# Side-chain replacements in a minibinder against a Haladaptatus VOC family protein

The target was a VOC family protein, or possibly one domain of it, from an unclassified Haladaptatus. The starting design was a helical minibinder of 64 residues. All structures and binding outcomes here came from computational prediction, not from measurement.

Target sequence: MIERLAFVTVYVEDQDDALDFYTNTLGFVPREDTEVAPGVRWVTVTPWAQTEVAIALEKPHDEFHGPETAARMRAQIGNATPWAYVVHDCRGTIEQLAEGNVTIRQQPAERLFGLEAVIEDLYGNPLVLVEPDEDEAE

Starting design: MTLEERKQAFLRAARRYAREGGEDKALEVQVKAVQTTESPLALEKVLSYATETLRRLTRELRRR

Modelled complex:
Amino acid sequence: MIERLAFVTVYVEDQDDALDFYTNTLGFVPREDTEVAPGVRWVTVTPWAQTEVAIALEKPHDEFHGPETAARMRAQIGNATPWAYVVHDCRGTIEQLAEGNVTIRQQPAERLFGLEAVIEDLYGNPLVLVEPDEDEAE
Amino acid sequence: MTLEERKQAFLRAARRYAREGGEDKALEVQVKAVQTTESPLALEKVLSYATETLRRLTRELRRR
Repeated sequence: MIERLAFVTVYVEDQDDALDFYTNTLGFVPREDTEVAPGVRWVTVTPWAQTEVAIALEKPHDEFHGPETAARMRAQIGNATPWAYVVHDCRGTIEQLAEGNVTIRQQPAERLFGLEAVIEDLYGNPLVLVEPDEDEAE
Repeated sequence: MTLEERKQAFLRAARRYAREGGEDKALEVQVKAVQTTESPLALEKVLSYATETLRRLTRELRRR
């Protein structure tokens, strides 16, 4: 049986730009940044309150991944599956992100489970932000 | 299969590819990365790329 989710991947053009955006703009925490081959870095971040699932910021490299695989990876930049992230204060978070020039795809809207908003990362990948109702908060 | 078992299975298959006359620069880099990567998450991802590459290269070699 499937046991747990270890990490998910966001494909990026530049790992320093992506790391800066995810950490300094979105508030993710840097975890790993190690070279696995000359010029090829394994870079991960996590939400500040969660360590079980890493987000890998992966850059395609023709000489490491091979040209076919690297081409498929490049085609995914900006086309990531949206995941949902818990935020404490959805309206306040969106206000802060908008001041930082983050694209807001959907303003905070009421849902049965609480508030929901959608933003974009630096490549246009969507992130869903959810503030759960108090009864559903852990 | 454990991550270590997957690592060793890949390395055995890569040696077989080389014995059959196979050569590929990306695979050579990936083999070294598999041998030296200590982070479990990094190794899992490196093995994923390397295994896919080796599978493709093996098919290509046998068509020649």

Binder helix 2 rested on target Phe64 through Val29, Gln30 and Ala33, with Gln30 also hydrogen-bonding to its backbone. In the following loop, Ser39 hydrogen-bonded to target Glu32.

On helix 3, Leu41 and Lys45 lay against target Phe7 and Trp42, and Ala42 also touched that tryptophan. Lys45 formed a hydrogen bond to target Thr9 and a salt bridge with Glu58. Val46 met target Val36 and Phe64, while Tyr49 hydrogen-bonded to Glu58 and leaned on His65, Thr69 and Met73.

Each mutant was built on and compared with the current lead, initially this design.

## S39R/E52Q

Predicted binding was weaker for S39R/E52Q. Binder Ser39 had hydrogen-bonded to target Glu32, whereas Glu52 had no lasting contact. Arginine can pair with glutamate but may have been too long here. The model could not place the mutant reliably, so its new contacts were unknown.

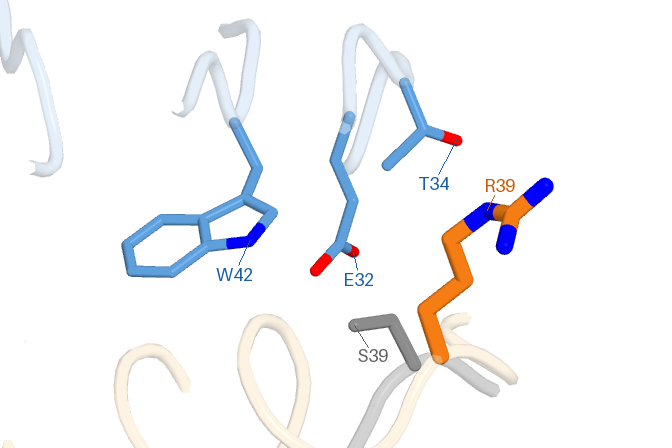
S39R near target Glu32, Thr34 and Trp42, with the old side chain gray, the new one orange and target residues blue. Throughout, dashed lines are the polar contacts of just the one model drawn; the discussion ignores those that don't recur across predictions.

## A18V/L41S/K45I

A18V/L41S/K45I was less likely to bind, by the model, and found no dependable pose. Binder Ala18 lay outside the interface, but the other replacements shortened both side chains covering target Phe7 and Trp42. Isoleucine also could not supply Lys45's polar bonds to target Thr9 and Glu58.

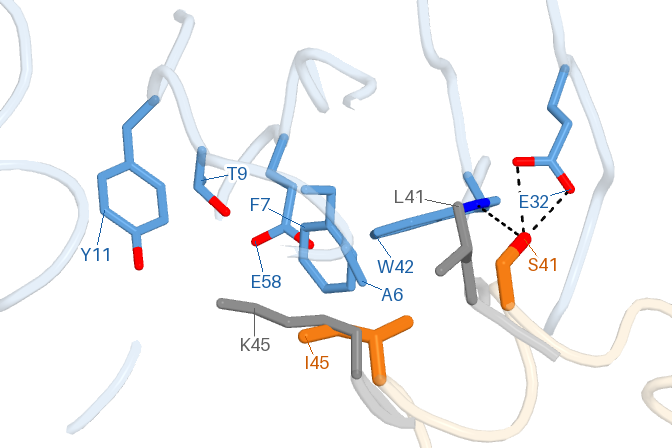
K45I and L41S beside target Phe7, Thr9, Trp42 and Glu58.

## V46N/Y49F

Computed binding went down with V46N/Y49F, and the pose became uncertain. Asparagine put a polar amide where binder Val46 had met the hydrophobic target residues Val36 and Phe64. Phenylalanine lacked the hydroxyl that let Tyr49 bond to target Glu58. Either change could have been costly.

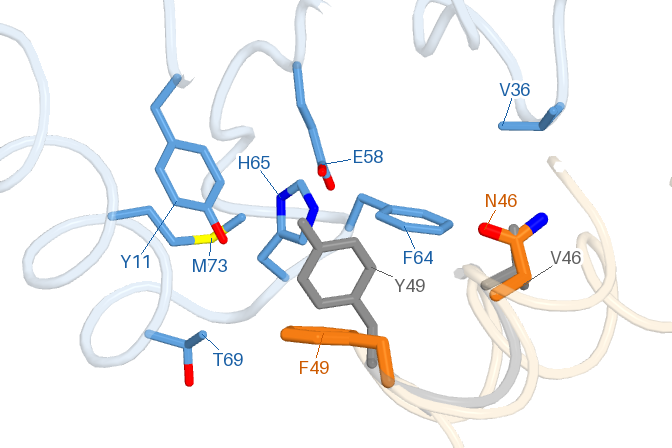
Y49F and V46N among target Val36, Glu58, Phe64 and His65.

## Q30L/A33W

Q30L/A33W was expected to reduce affinity sharply. Both original residues had touched target Phe64. Leucine has no side-chain group to bond with that residue's backbone, and tryptophan probably needed more room than alanine left. No credible complex emerged, and the starting design remained the current lead.

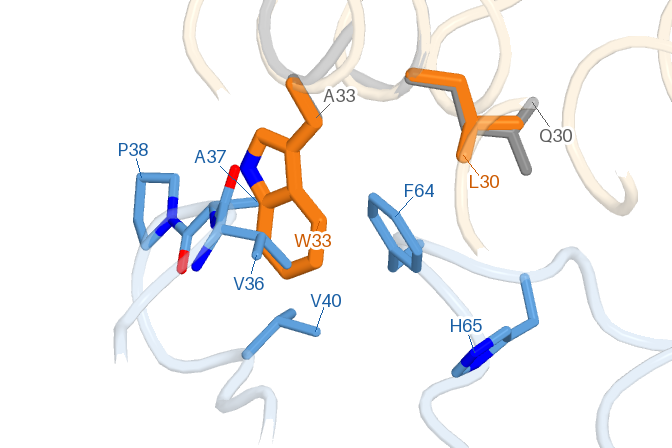
A33W and Q30L, laid onto the earlier design's pose, near target Val36, Ala37 and Phe64.

## A26T/Y49R

A26T/Y49R was predicted to bind more tightly and became the current lead. Like the alanine before it, binder Thr26 only grazed the target around Glu63 to Gly66. Arg49 kept contact with target His65 and Thr69 but lost Met73 and the hydrogen bond to Glu58. Binder Lys45 stopped packing against Glu58, though their salt bridge survived. These contacts did not explain the gain.

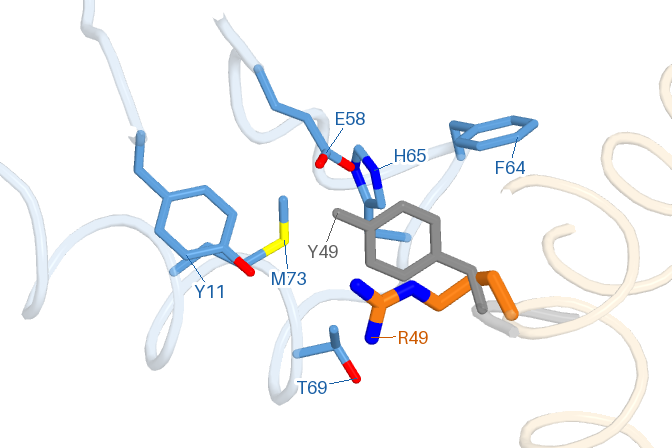
Y49R with target Glu58, His65, Thr69 and Met73.

## L41H/A42V

Computed binding fell steeply for L41H/A42V, which had no trustworthy pose. Histidine brought a polar ring to where binder Leu41 had covered target Phe7 and Trp42. Valine added branching where Ala42 already touched the tryptophan, so crowding was plausible.

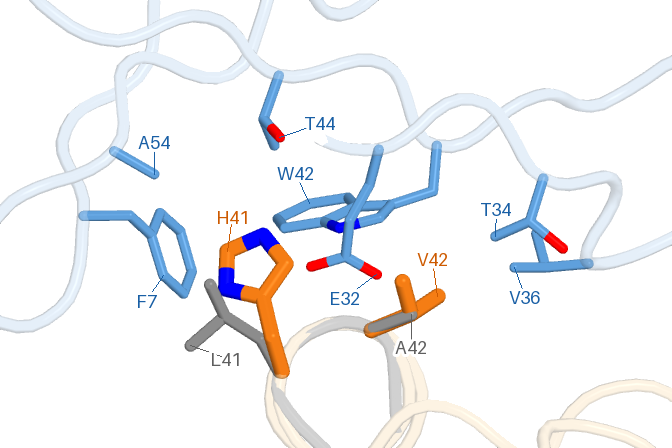
L41H and A42V, laid onto the earlier design's pose, beside target Phe7 and Trp42.

## T36F/A42I

The model rated T36F/A42I far less likely to bind and could not settle its position. Binder Thr36 had only brushed target Val36, and Ala42 had sat against target Trp42. Both replacements added hydrophobic bulk, perhaps more than the interface could hold.

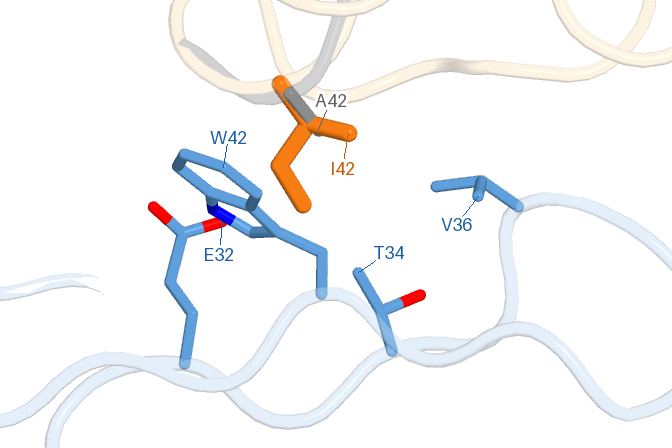
A42I, laid onto the earlier design's pose, near target Thr34, Val36 and Trp42.

## K45E/V46A

K45E/V46A gave weaker predicted binding and an unreliable pose. Glutamate replaced binder Lys45's salt bridge to target Glu58 with a likely repulsion. Alanine offered less surface than Val46 had presented to target Val36 and Phe64.

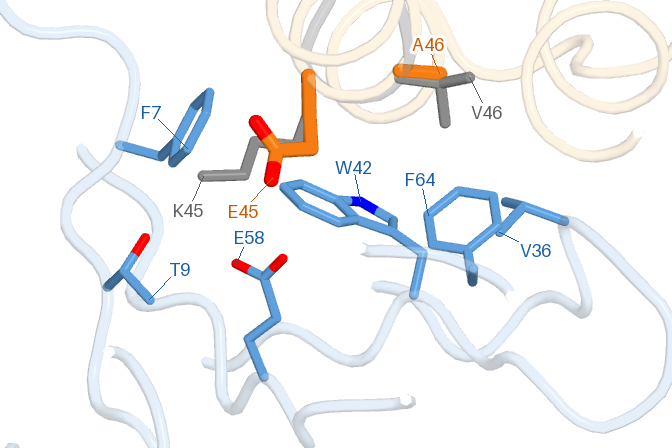
K45E and V46A facing target Val36, Trp42, Glu58 and Phe64.

## T26K/A42G/K45N

T26K/A42G/K45N was predicted to bind much more weakly, with no clear placement. Binder Thr26 had been peripheral. Glycine removed the methyl group touching target Trp42 and may have loosened the helix. Asparagine had neither Lys45's reach across target Phe7 and Trp42 nor its charge for Glu58.

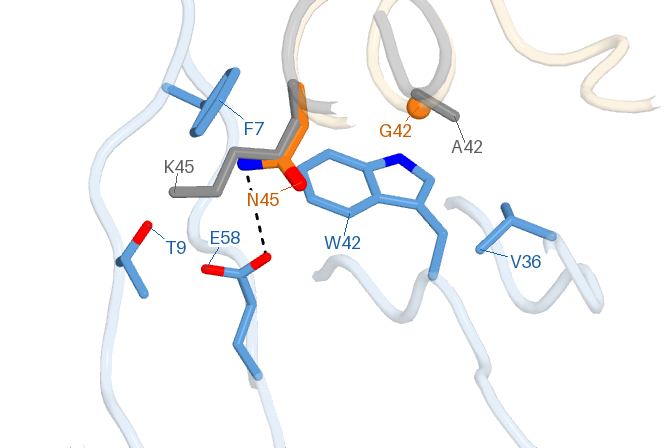
K45N and A42G near target Phe7, Trp42 and Glu58.

## A33R/S39L

A large drop in computed binding followed A33R/S39L, and the model gave no firm pose. Arginine put a long, charged chain where binder Ala33 had nestled against target Phe64. Leucine could not reproduce Ser39's hydrogen bond to target Glu32.

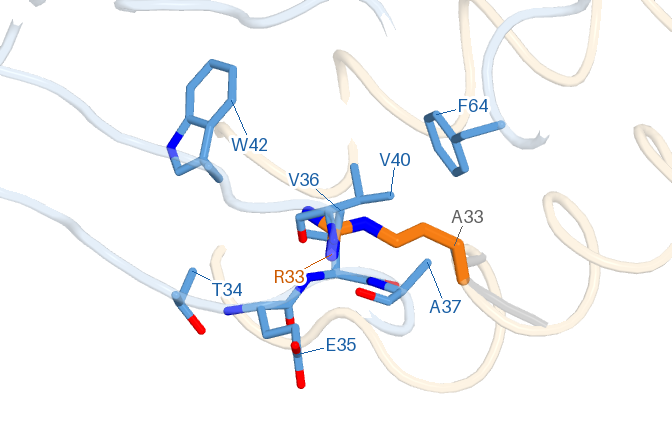
A33R, laid onto the earlier design's pose, among target Val36, Trp42 and Phe64.

## A42L/R49S

A42L/R49S was expected to reduce affinity greatly. Leucine again enlarged the binder residue facing target Trp42, while serine was probably too short to reach target His65 and Thr69 as Arg49 had. The pose was too uncertain to separate these effects.

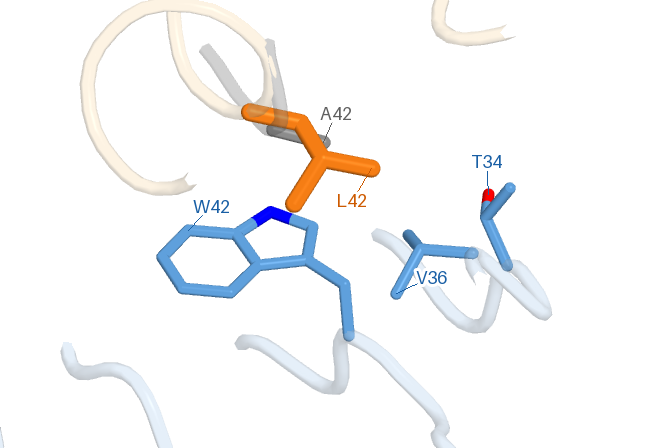
A42L beside target Thr34, Val36 and Trp42.

## A42I/V46I/R49L

Predicted binding was far weaker with A42I/V46I/R49L, and its placement was unresolved. The isoleucines enlarged binder residues already touching target Trp42, Val36 and Phe64. Leucine removed Arg49's polar tip near target His65 and Thr69. Greater hydrophobicity apparently did not make up for a poorer fit.

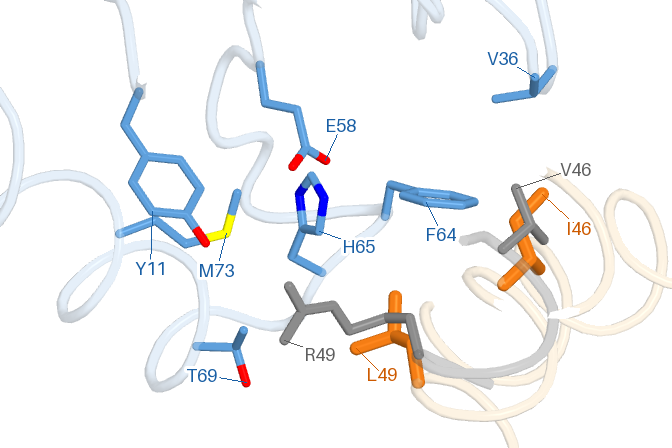
R49L and V46I with target Val36, Phe64, His65 and Thr69.

## K45F/R49Y

Computed binding went up with K45F/R49Y, making it the current lead. Binder Phe45 gave up the salt bridge but packed against target Phe7, Trp42, Glu58 and Phe64. Tyr49 regained its hydrogen bond to Glu58 and touched Phe64 and His65, while binder Ala33 lost contact with Phe64. A ring at 45 plausibly suited its aromatic neighbors, with position 49 now serving the glutamate.

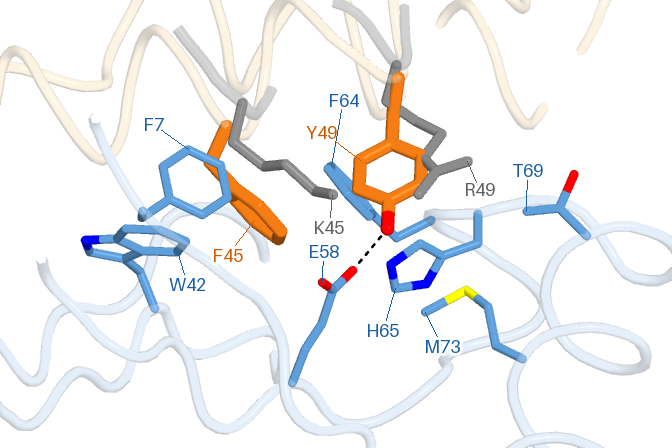
K45F and R49Y among target Phe7, Trp42, Glu58, Phe64 and His65.

## A18V/L41S/Y49R

A18V/L41S/Y49R was more likely to bind, by the model, and took over as the current lead. Binder Val18 stayed clear of the target. Ser41 traded leucine's packing on target Ala6, Phe7 and Trp42 for hydrogen bonds to Glu32 and Trp42. Arg49 formed a salt bridge with target Glu58, hydrogen-bonded to Thr9 and touched Phe64. Binder Glu44 also gained a salt bridge with target Arg4.

A18V and L41S had earlier fared poorly alongside K45I. Here Phe45 may have covered the aromatic patch well enough to free position 41 for polar bonding.

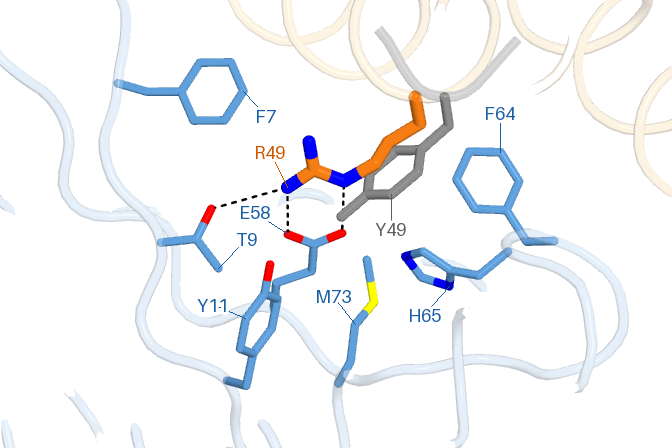
Y49R near target Thr9, Glu58 and Phe64.

## T26W/V46R

T26W/V46R was predicted to bind far more weakly and lacked a convincing pose. Binder Thr26 had by now settled against target Gly66, where tryptophan may have been too bulky. Arginine brought charge into Val46's hydrophobic site between target Val36 and Phe64.

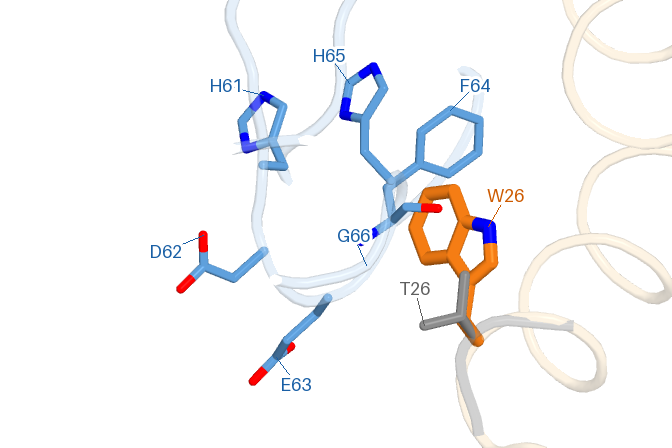
T26W, laid onto the earlier design's pose, beside target Glu63, Phe64, His65 and Gly66.

## A13G/E52P

Predicted binding was stronger for A13G/E52P, which became the current lead. Neither binder position had steady target contact before or after, although Arg49 gained contact with target His65. Glycine and proline usually destabilize helices, so a small backbone shift was conceivable, but the contacts left the gain largely unexplained.

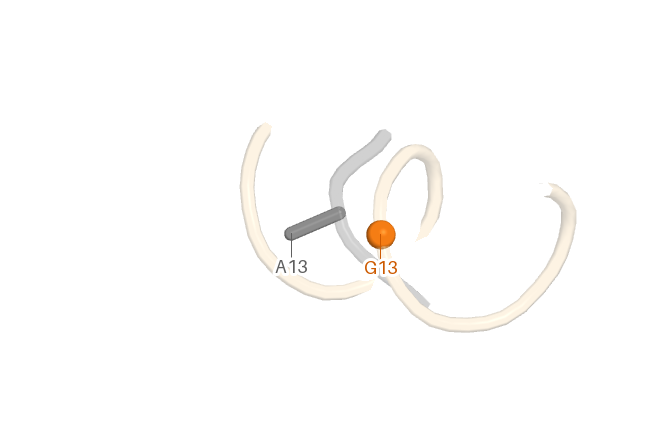
A13G, with no target residue close enough to be drawn.

## T26K/R49N

T26K/R49N lowered computed binding substantially and left the pose in doubt. Lysine replaced the compact binder threonine against target Gly66. Asparagine, short and neutral, could not keep Arg49's salt bridge to target Glu58 and probably fell short of Thr9, Phe64 and His65.

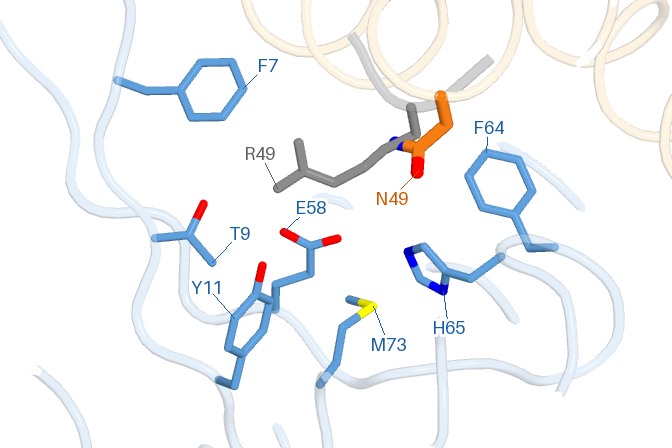
R49N facing target Thr9, Glu58, Phe64 and His65.

## The best design and what the target wants

The best design carried A13G/A18V/A26T/L41S/K45F/Y49R/E52P. Its predicted binding was far stronger than that of the starting design, and its interface was modelled with confidence.

Final design: MTLEERKQAFLRGARRYVREGGEDKTLEVQVKAVQTTESPSALEFVLSRATPTLRRLTRELRRR

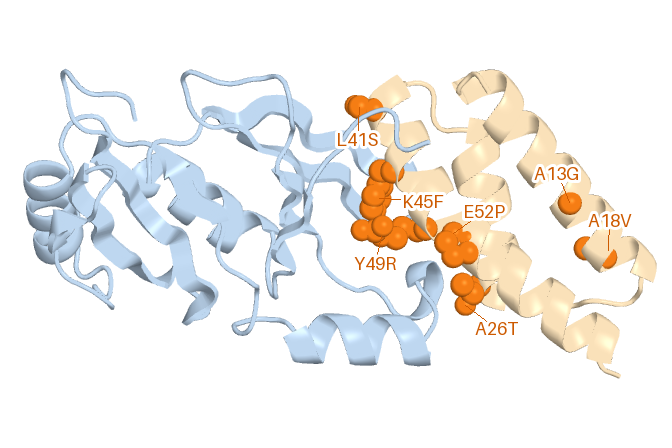
The whole final complex, with the target pale blue, the binder pale orange and side chains that differ from the start as orange spheres.

Because replacements always came in groups, these preferences are inferences. The predictions favored an aromatic ring at binder position 45, against target Phe7, Trp42 and Phe64, together with a long hydrogen-bond donor at 49 for target Glu58. Arginine and tyrosine both served at 49, with arginine in the best design. Beside this core they favored alanine at 42 against target Trp42, and valine at 46 between target Val36 and Phe64.

Around the core, the predictions favored binder Ser39 and, with Phe45 present, Ser41 as partners for target Glu32, plus Glu44 for target Arg4. On helix 2, binder Val29 and Gln30 held target Phe64, and a compact Thr26 met target Gly66. Val18, Gly13 and Pro52 had no evident interface role.

The predictions disfavored mutants with bulky residues at binder position 26 or 33, or with any tested replacement of Ser39, Ala42 or Val46. They also went against isoleucine, asparagine or glutamate at 45, and against short or purely hydrophobic side chains at 49.